A methionine sits on a helical face of the DUF4303 domain-containing protein from Pasteurella, offering a flexible, greasy side chain among mostly polar neighbors. That face is the target here, and the binder is a 112-residue nanobody. Every structure and binding effect below is a prediction and may be mistaken.

The target: MSYNLKNLEEVIANKLQEAVHIYKNRELKVLDIGIFPWHKSIEISLLFSDEKVDVDDIAAWENYNFSDIYEGKWQEAQIIGDEMYQVWEKECNVIPILEDFAEAVSSDTVTNIIKMFNLAPDFVVQLLNPDDSESKNFISKKFN

The starting nanobody: EVQLVESGGGLVQAGGSLRLSCVASGITANLDAAAWYRQPPGNERDWVATIVDDLTFYADSVKGRFTVSRDNAKNTLYLQMNSLEPEDTATYYCWDAVNKIWGQGTLVTVSS

Computed backbone of the complex, before any changes:
């Protein structure tokens, strides 16, 4: 079973590492980790400081869903998506899954990769419950 | 204050090997997250390899031929380059991702 903390870390680290080298010269303001177990999808989105869009309208960001899982380009995440769907379907509760991903994103490995970006002074990593318009940010780690 | 100095470049025949070194110095020098880039003549810098903690990542063009490694006791990043091709000819740069500092570069020329 690939759904374990180490594999979550590695899958996220690999995709973020790609983004670092593509965008090393742009200032990153928000990293959004979108987790949608009912759709079997992990959607990483990036907002840069030079964009003139509403920070709350993730679908309007230039790099919305940078990870592009729904076209099959992120095969490692597809396996995790299938497994997290099975966990969610059995439990009917997204919160434990969001907590697992928050732990993975907060690991030393992933946070060291996030620090490779050119981070804005007010940079935020966010992981929100998509079913809760008042969601807390499941990531408490500070980068500033 | 943080400085990176690359060395080990030179002229090598196709199929040969070179090992590049990047020595980090300064008060806050560390190479916990670091990378190699290369700039072919007349082109932009291209990413080659990254090392973060225990993980290594490679550009497709160098996978299986190049190995990035680190010796924290010496504050040194290495790039072992095997099976070199003329297309690998470039100035190679070390990048400290934490401090956002580039080295001065070391030239690798691969002759056919």
């Amino acid at each position: 079973m690939s759904y374990n903390l180490k594999n979550l870390e590695e899958v996220i680290a690999n995709k973020l590492q790609e983004a670092v080298h593509i965008y090393k010269n742009r200032e990153l303001k928000v990293l959004d980790i979108g987790i949608f177990p009912w759709h079997k999808s992990i959607e990483i989105s990036l907002l840069f400081s030079d964009e003139k869009v509403d920070v709350d309208d993730i679908a309007a960001w230039e790099n919305y869903n940078f990870s592009d899982i729904y076209e099959g380009k992120w095969q490692e995440a597809q396996i995790i998506g299938d497994e997290m769907y099975q966990v969610w379907e059995k439990e009917c509760n997204v919160i434990p899954i969001l907590e697992d991903f928050a732990e993975a994103v907060s690991s030393d490995t992933v946070t060291n990769i996030i620090k490779m970006f050119n981070l804005a002074p007010d940079f935020v990593v966010q992981l929100l419950n998509p079913d809760d318009s008042e969601s807390k940010n499941f990531i408490s780690k500070k980068f500033n | 204050e943080v400085q990176l100095v690359e060395s080990g470049g030179g002229l090598v025949q196709a199929g040969g090997s070179l090992r590049l070194s990047c020595v980090a110095s300064g008060i806050t020098a560390n190479l916990d997250a670091a990378a190699w880039y290369r700039q072919p003549p007349g082109n932009e810098r291209d990413w080659v390899a990254t090392i973060v903690d225990d993980l290594t990542f490679y550009a497709d063009s160098v996978k299986g031929r190049f190995t990035v490694s680190r010796d924290n006791a010496k504050n040194t990043l290495y790039l072992q380059m095997n099976s070199l091709e003329p297309e690998d000819t470039a100035t190679y740069y070390c990048w400290d991702a934490v401090n956002k500092i580039w080295g001065q570069g070391t030239l690798v020329t691969v002759s056919s």

Numbering runs sequentially along each chain, without an antibody scheme. The site spans the target's E10 to K24 and D108 to F117, including that methionine, M116. Mutations are always in the nanobody, and each variant is built on and compared with the reference, the best design so far.

## Positions 50 and 57

Does T50N+F57Y compromise binding? In CDR2, T50 hydrogen-bonds to the target's Q17 and H21 and touches M116, while F57 lies against its N14, Q17 and I113. Yes, predicted binding drops sharply. Y57 keeps the same neighbors, but N50 retains only M116, and the nanobody's A33, W47 and W95 also lose contacts. The missing hydrogen bonds are a plausible cause, though tyrosine may contribute.

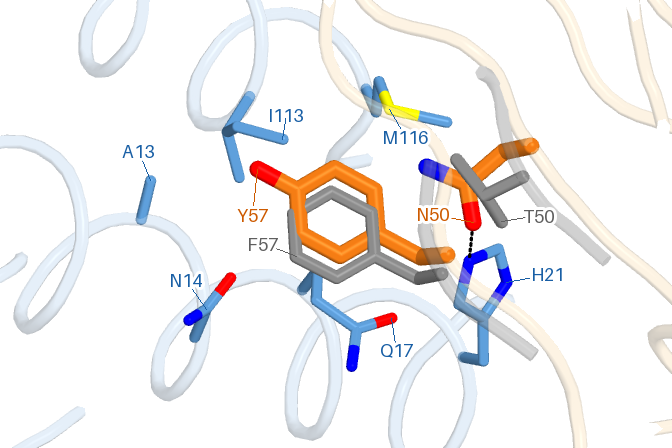
T50N+F57Y near the target's Q17, H21 and I113, with old side chains gray, new ones orange and target residues blue. Dashes in these pictures mark polar contacts in a single prediction; the discussion ignores those that don't recur across predictions.

## Positions 52 and 100

Does V52N+K100Q leave binding unchanged? V52 rests against the target's N112 and I113, and K100 in CDR3 hydrogen-bonds to the backbone of its K115 and F117. No, predicted binding goes down. N52 finds the backbone of T109, but Q100 only grazes K115. The pose shifts, bringing the nanobody's D54 near the like-charged E10, and the new hydrogen bond apparently cannot cover these costs.

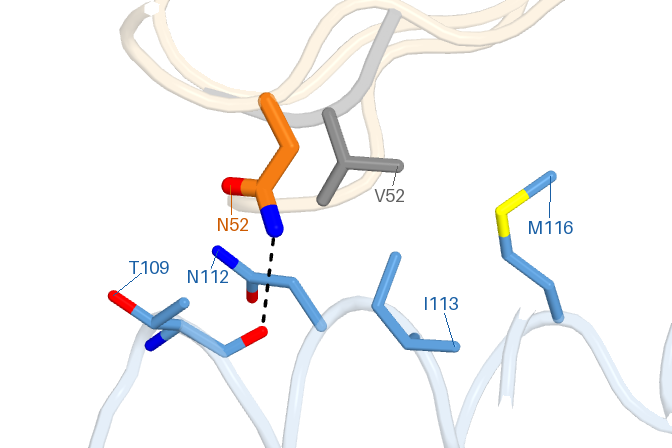
V52N beside the target's T109, N112 and I113.

## Glycine at 50, tyrosine at 57

Should T50G+F57Y go into affinity maturation? Both original residues meet the target's Q17, with T50 also bonding to H21. No, it seems to undermine binding badly, and the model cannot place the nanobody reliably. Glycine has no side chain to make threonine's hydrogen bonds, but F57Y again shares the suspicion.

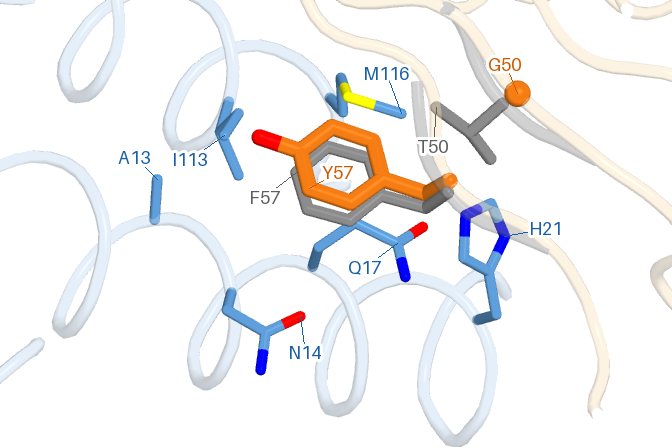
T50G+F57Y laid onto the reference pose, near the target's Q17, H21 and I113.

## Positions 33 and 50

Is A33G+T50M harmful or helpful? A33 in CDR1 and T50 both touch the target's M116, and T50 supplies its bonds to Q17 and H21. Very harmful, the prediction suggests, with no dependable pose. Methionine lacks threonine's hydroxyl, and glycine removes a methyl group while loosening the backbone, so either could matter.

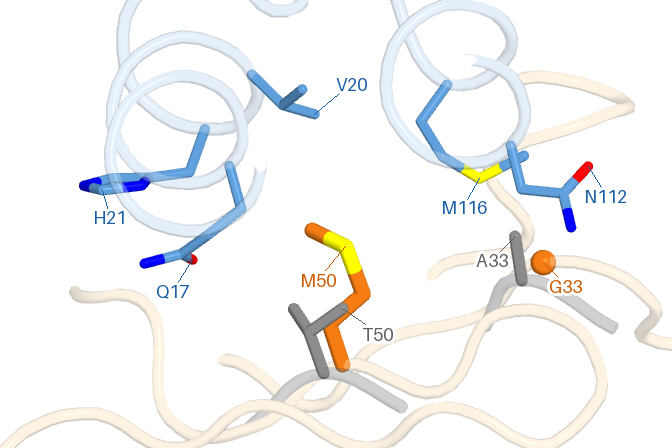
A33G+T50M near the target's Q17, H21 and M116.

## Positions 50 and 53

Does T50I+D53K bind less well than the reference? T50 bonds to the target's Q17 and H21, and D53 in CDR2 to its N112. Yes, far less well in the model, which finds no convincing arrangement. Isoleucine keeps threonine's branched shape without its hydroxyl, hinting that shape is not enough, although the charge reversal at 53 clouds that reading.

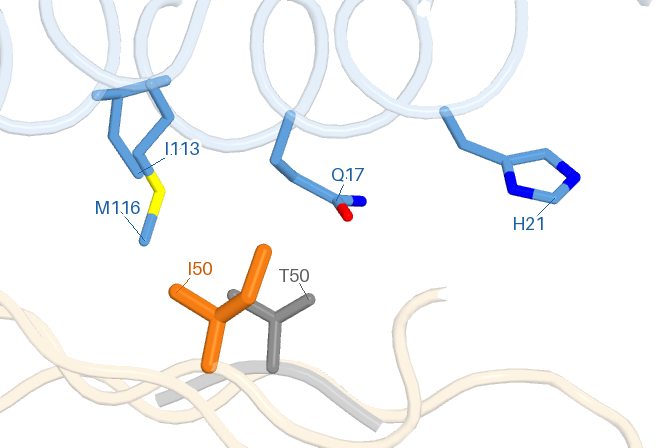
T50I beside the target's Q17, H21 and M116.

## Positions 52 and 57

Does V52I+F57Y gain or lose affinity? V52 and F57 both lean on the target's I113, with V52 also meeting N112 and F57 meeting N14 and Q17. It loses a great deal of predicted affinity, and its placement is uncertain. No contacts are available to explain this. Every variant with F57Y has fared badly, which casts doubt on the added hydroxyl without isolating it.

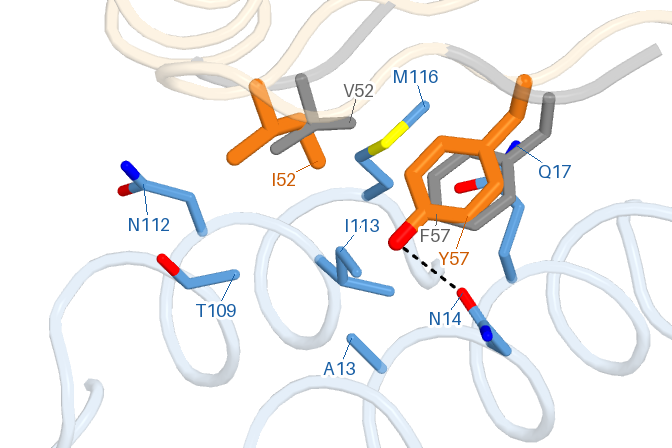
V52I+F57Y near the target's N14, Q17, N112 and I113.

## Positions 33 and 57

Does A33W+F57M compromise binding? The small A33 touches the target's M116, and the F57 ring covers N14, Q17 and I113. Yes, severely, according to a prediction that settles on no clear pose. Tryptophan may be too bulky at 33, or methionine may be a poor substitute for a flat ring.

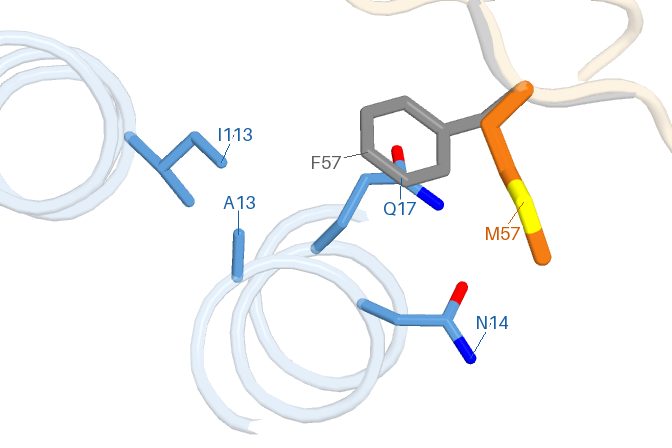
F57M laid onto the reference pose, near the target's N14, Q17 and I113.

## Positions 33 and 55

Does A33G+L55R leave binding unchanged? A33 meets the target's M116, and L55 in CDR2 meets its T109. No, computed binding falls steeply. R55 still touches T109 but forms no salt bridge with the nearby E10. G33 loses its hold on the target, and the nanobody's W95 leaves V20, so lost nonpolar packing may be the problem.

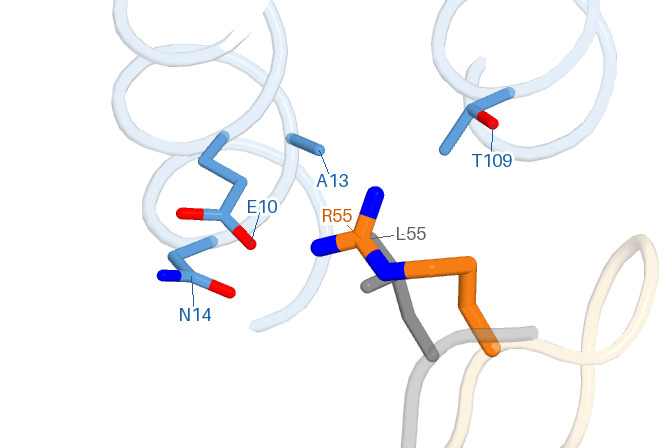
L55R beside the target's E10, A13 and T109.

## Positions 57 and 100

Should F57S+K100S go into affinity maturation? F57 spans the target's N14, Q17 and I113, while K100 reaches the backbone of K115 and F117. No, it is expected to weaken binding greatly, and no trustworthy pose emerges. Serine is probably too short to replace either the ring's surface or the lysine's reach.

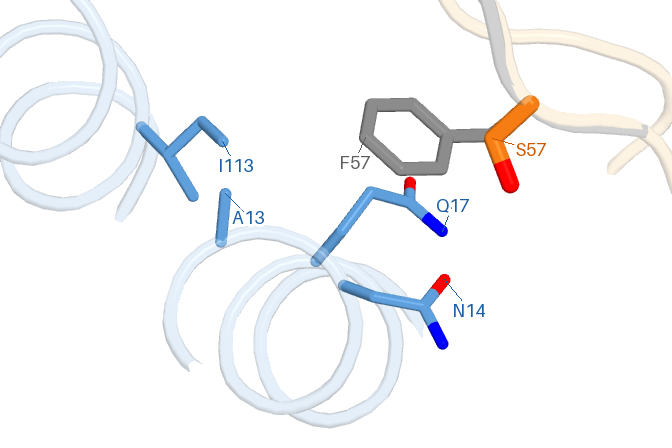
F57S laid onto the reference pose, near the target's N14, Q17 and I113.

## Positions 35 and 57

Is A35P+F57V harmful or helpful? A35 in CDR1 only brushes the target's H21, whereas F57 sits against N14, Q17 and I113. Harmful, going by the prediction. The nanobody docks differently, with P35 on Q17 and V57 over by N112 and M116. Losing the ring or constraining the backbone with proline could each unsettle the original fit.

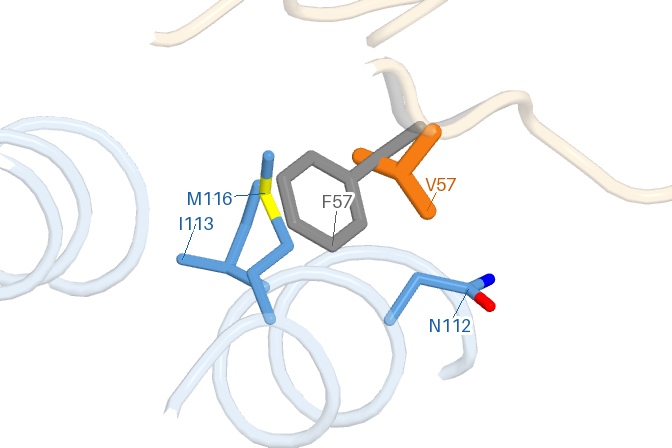
F57V near the target's N112, I113 and M116, with the old binder laid onto the new pose.

## Positions 55 and 95

Does L55M+W95Y bind less well than the reference? L55 touches the target's T109, and W95 in CDR3 touches its V20. Yes, it is predicted to bind less well. M55 adds E10 and A13 to its neighbors, but Y95 makes no lasting contact. The nanobody's A33 also loses M116, and Y37 and W102 lose K24. Shrinking the ring at 95 may cost more than methionine gains.

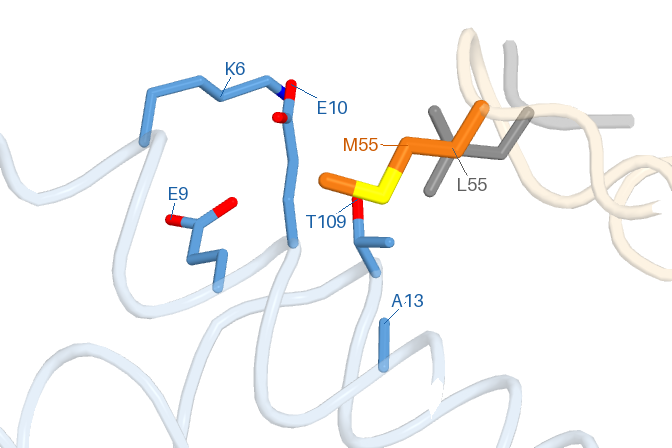
L55M beside the target's E10, A13 and T109.

## Positions 56 and 97

Does T56I+A97K gain or lose affinity? T56 in CDR2 has no regular partner on the target, while A97 in CDR3 touches M116. It loses heavily in predicted affinity, leaving the pose unresolved. A long, charged lysine may suit the greasy M116 poorly, though an indirect effect of T56I is possible.

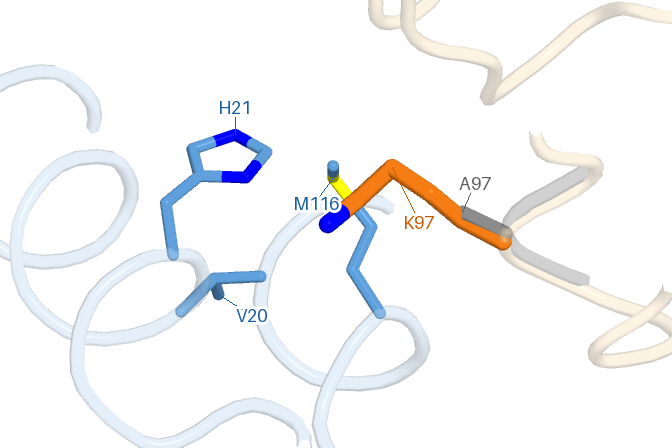
A97K laid onto the reference pose, near the target's V20, H21 and M116.

## Positions 55 and 57

Does L55M+F57W compromise binding? L55 rests on the target's T109, and F57 on its N14, Q17 and I113. No, the model sees an improvement, and this variant becomes the reference. M55 moves onto E10 and A13. W57 keeps phenylalanine's partners, adds A13 and hydrogen-bonds to N14, although the nanobody's W95 loses V20. Tryptophan's broad ring and NH donor seem to suit this partly polar patch, but the credit belongs to the pair.

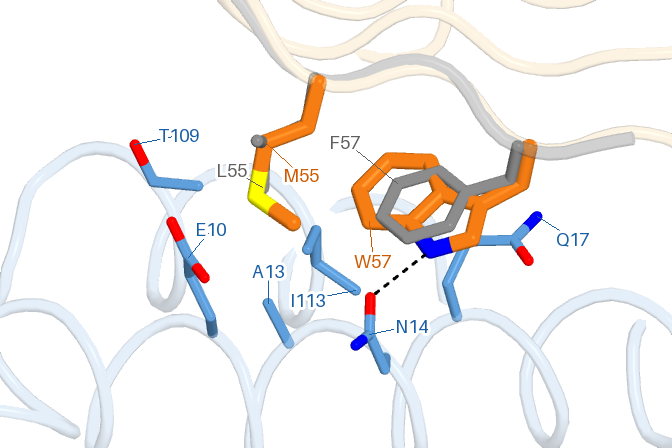
L55M+F57W near the target's E10, A13, N14, Q17 and I113.

## Positions 53 and 97

Does D53E+A97V leave binding unchanged? In the new reference, D53 hydrogen-bonds to the target's T109, and A97 touches M116. No, predicted binding goes up, and both mutations are carried forward. V97 meets K115 as well as M116, plausibly filling space alanine left open. E53 rests against T109, but gives up the hydrogen bond and approaches the like-charged D108. Elsewhere, the nanobody gains some contacts and loses others, so the source of the improvement is uncertain.

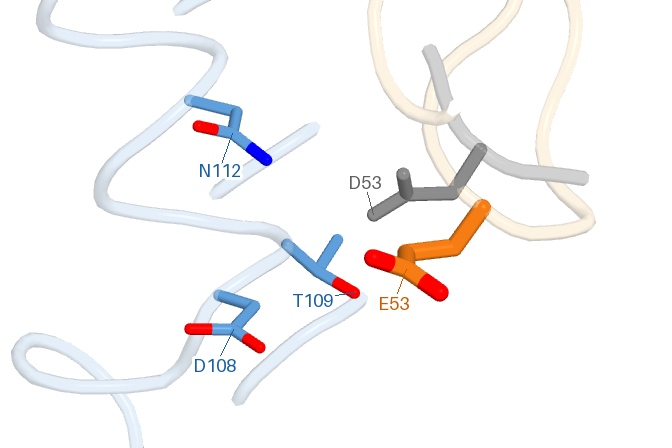
D53E beside the target's D108, T109 and N112.

## Positions 52 and 55

Should V52L+M55I go into affinity maturation? V52 now touches the target's T109 and I113, and M55 its E10 and A13. No, it seems to undermine binding badly in the model. L52 trades T109 for N112, I55 loses A13, and the nanobody's E53 and V97 slip off T109 and K115. A new salt bridge from its D46 to the target's K24 does not compensate. Both mutations stay hydrophobic, so shape is the likely issue.

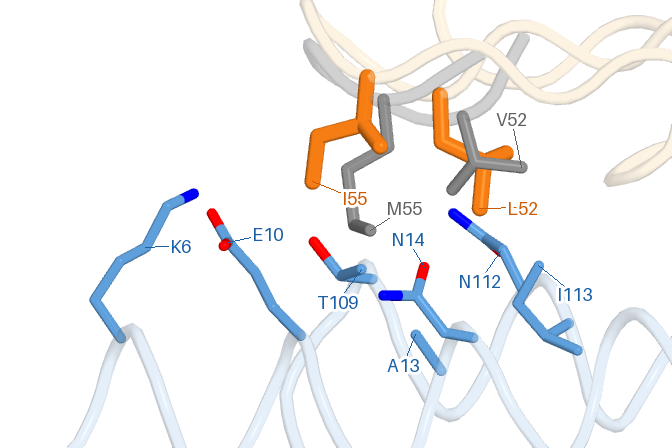
V52L+M55I near the target's E10, A13, T109, N112 and I113.

## Positions 55 and 97

Is M55L+V97A harmful or helpful? M55 reaches the target's E10 and A13, and V97 its K115 and M116. Apparently harmful, as predicted binding falls with these starting residues restored. L55 keeps only E10 and A97 only M116, and new hydrogen bonds from the nanobody's E53 and K100 fail to make up the difference. This supports methionine and valine together, without separating their contributions.

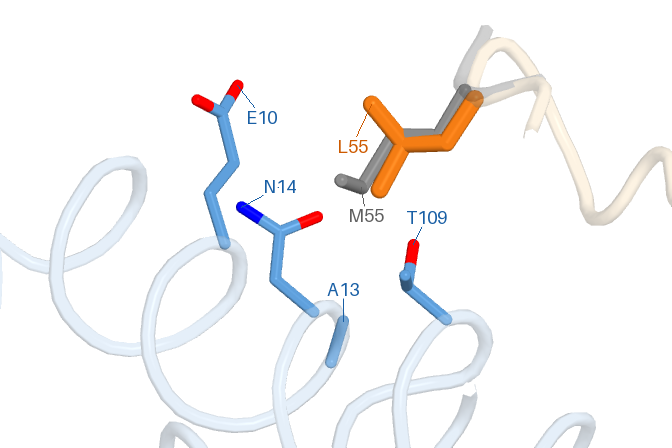
M55L beside the target's E10, A13 and T109.

## Positions 52 and 99

Does V52I+N99T bind less well than the reference? V52 lies against the target's T109 and I113, while N99 in CDR3 makes no persistent contact. No, it is predicted to bind better, and both mutations are kept. I52 holds those partners and adds N112, and the nanobody's W95 gains M116. T99 stays clear of the target, so isoleucine's extra carbon is the more visible explanation. V52I fared badly alongside F57Y, however, so any benefit may depend on its neighbors.

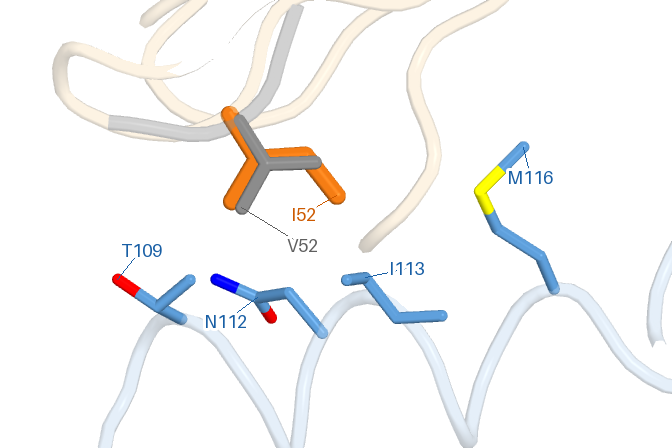
V52I beside the target's T109, N112 and I113.

## What the target wants

The best design carries V52I+D53E+L55M+F57W+A97V+N99T. Its predicted binding is far better than the starting nanobody's, and its interface is modelled with confidence.

The final nanobody: EVQLVESGGGLVQAGGSLRLSCVASGITANLDAAAWYRQPPGNERDWVATIIEDMTWYADSVKGRFTVSRDNAKNTLYLQMNSLEPEDTATYYCWDVVTKIWGQGTLVTVSS

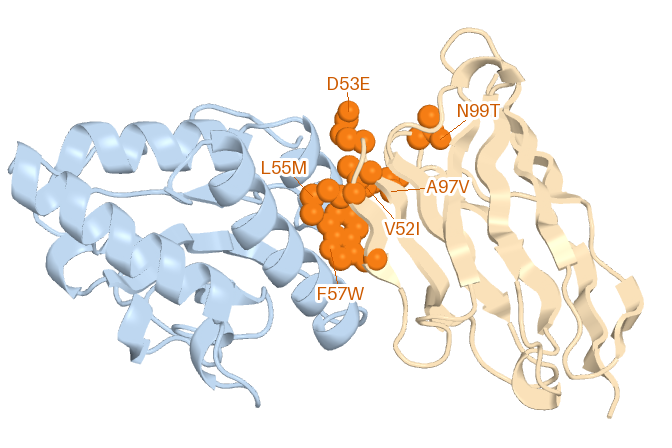
The final complex, with the target pale blue, the nanobody pale orange and side chains that differ from the start as orange spheres.

The predictions favor a CDR2 that spans both helical stretches of the site. That means tryptophan at 57 to cover the target's A13, Q17 and I113 and bond to N14, and a long, unbranched methionine at 55 to reach E10 and A13. Position 52 suits valine or, in this setting, isoleucine against T109 and I113. Position 50 favors threonine's small size and hydroxyl next to Q17, since every variant replacing it does far worse.

Around the target's N112, K115 and M116, the predictions favor alanine at 33, tryptophan at 95, valine at 97 and lysine at 100 to reach the backbone. The case for E53 and T99 is weaker, as one sits near a like charge and the other makes no lasting contact.

They discourage tyrosine or nonaromatic residues at 57, asparagine or leucine at 52, glycine or tryptophan at 33, and new positive charges at 53, 55 or 97. Because every mutation comes with a partner, each preference is an inference from pairs.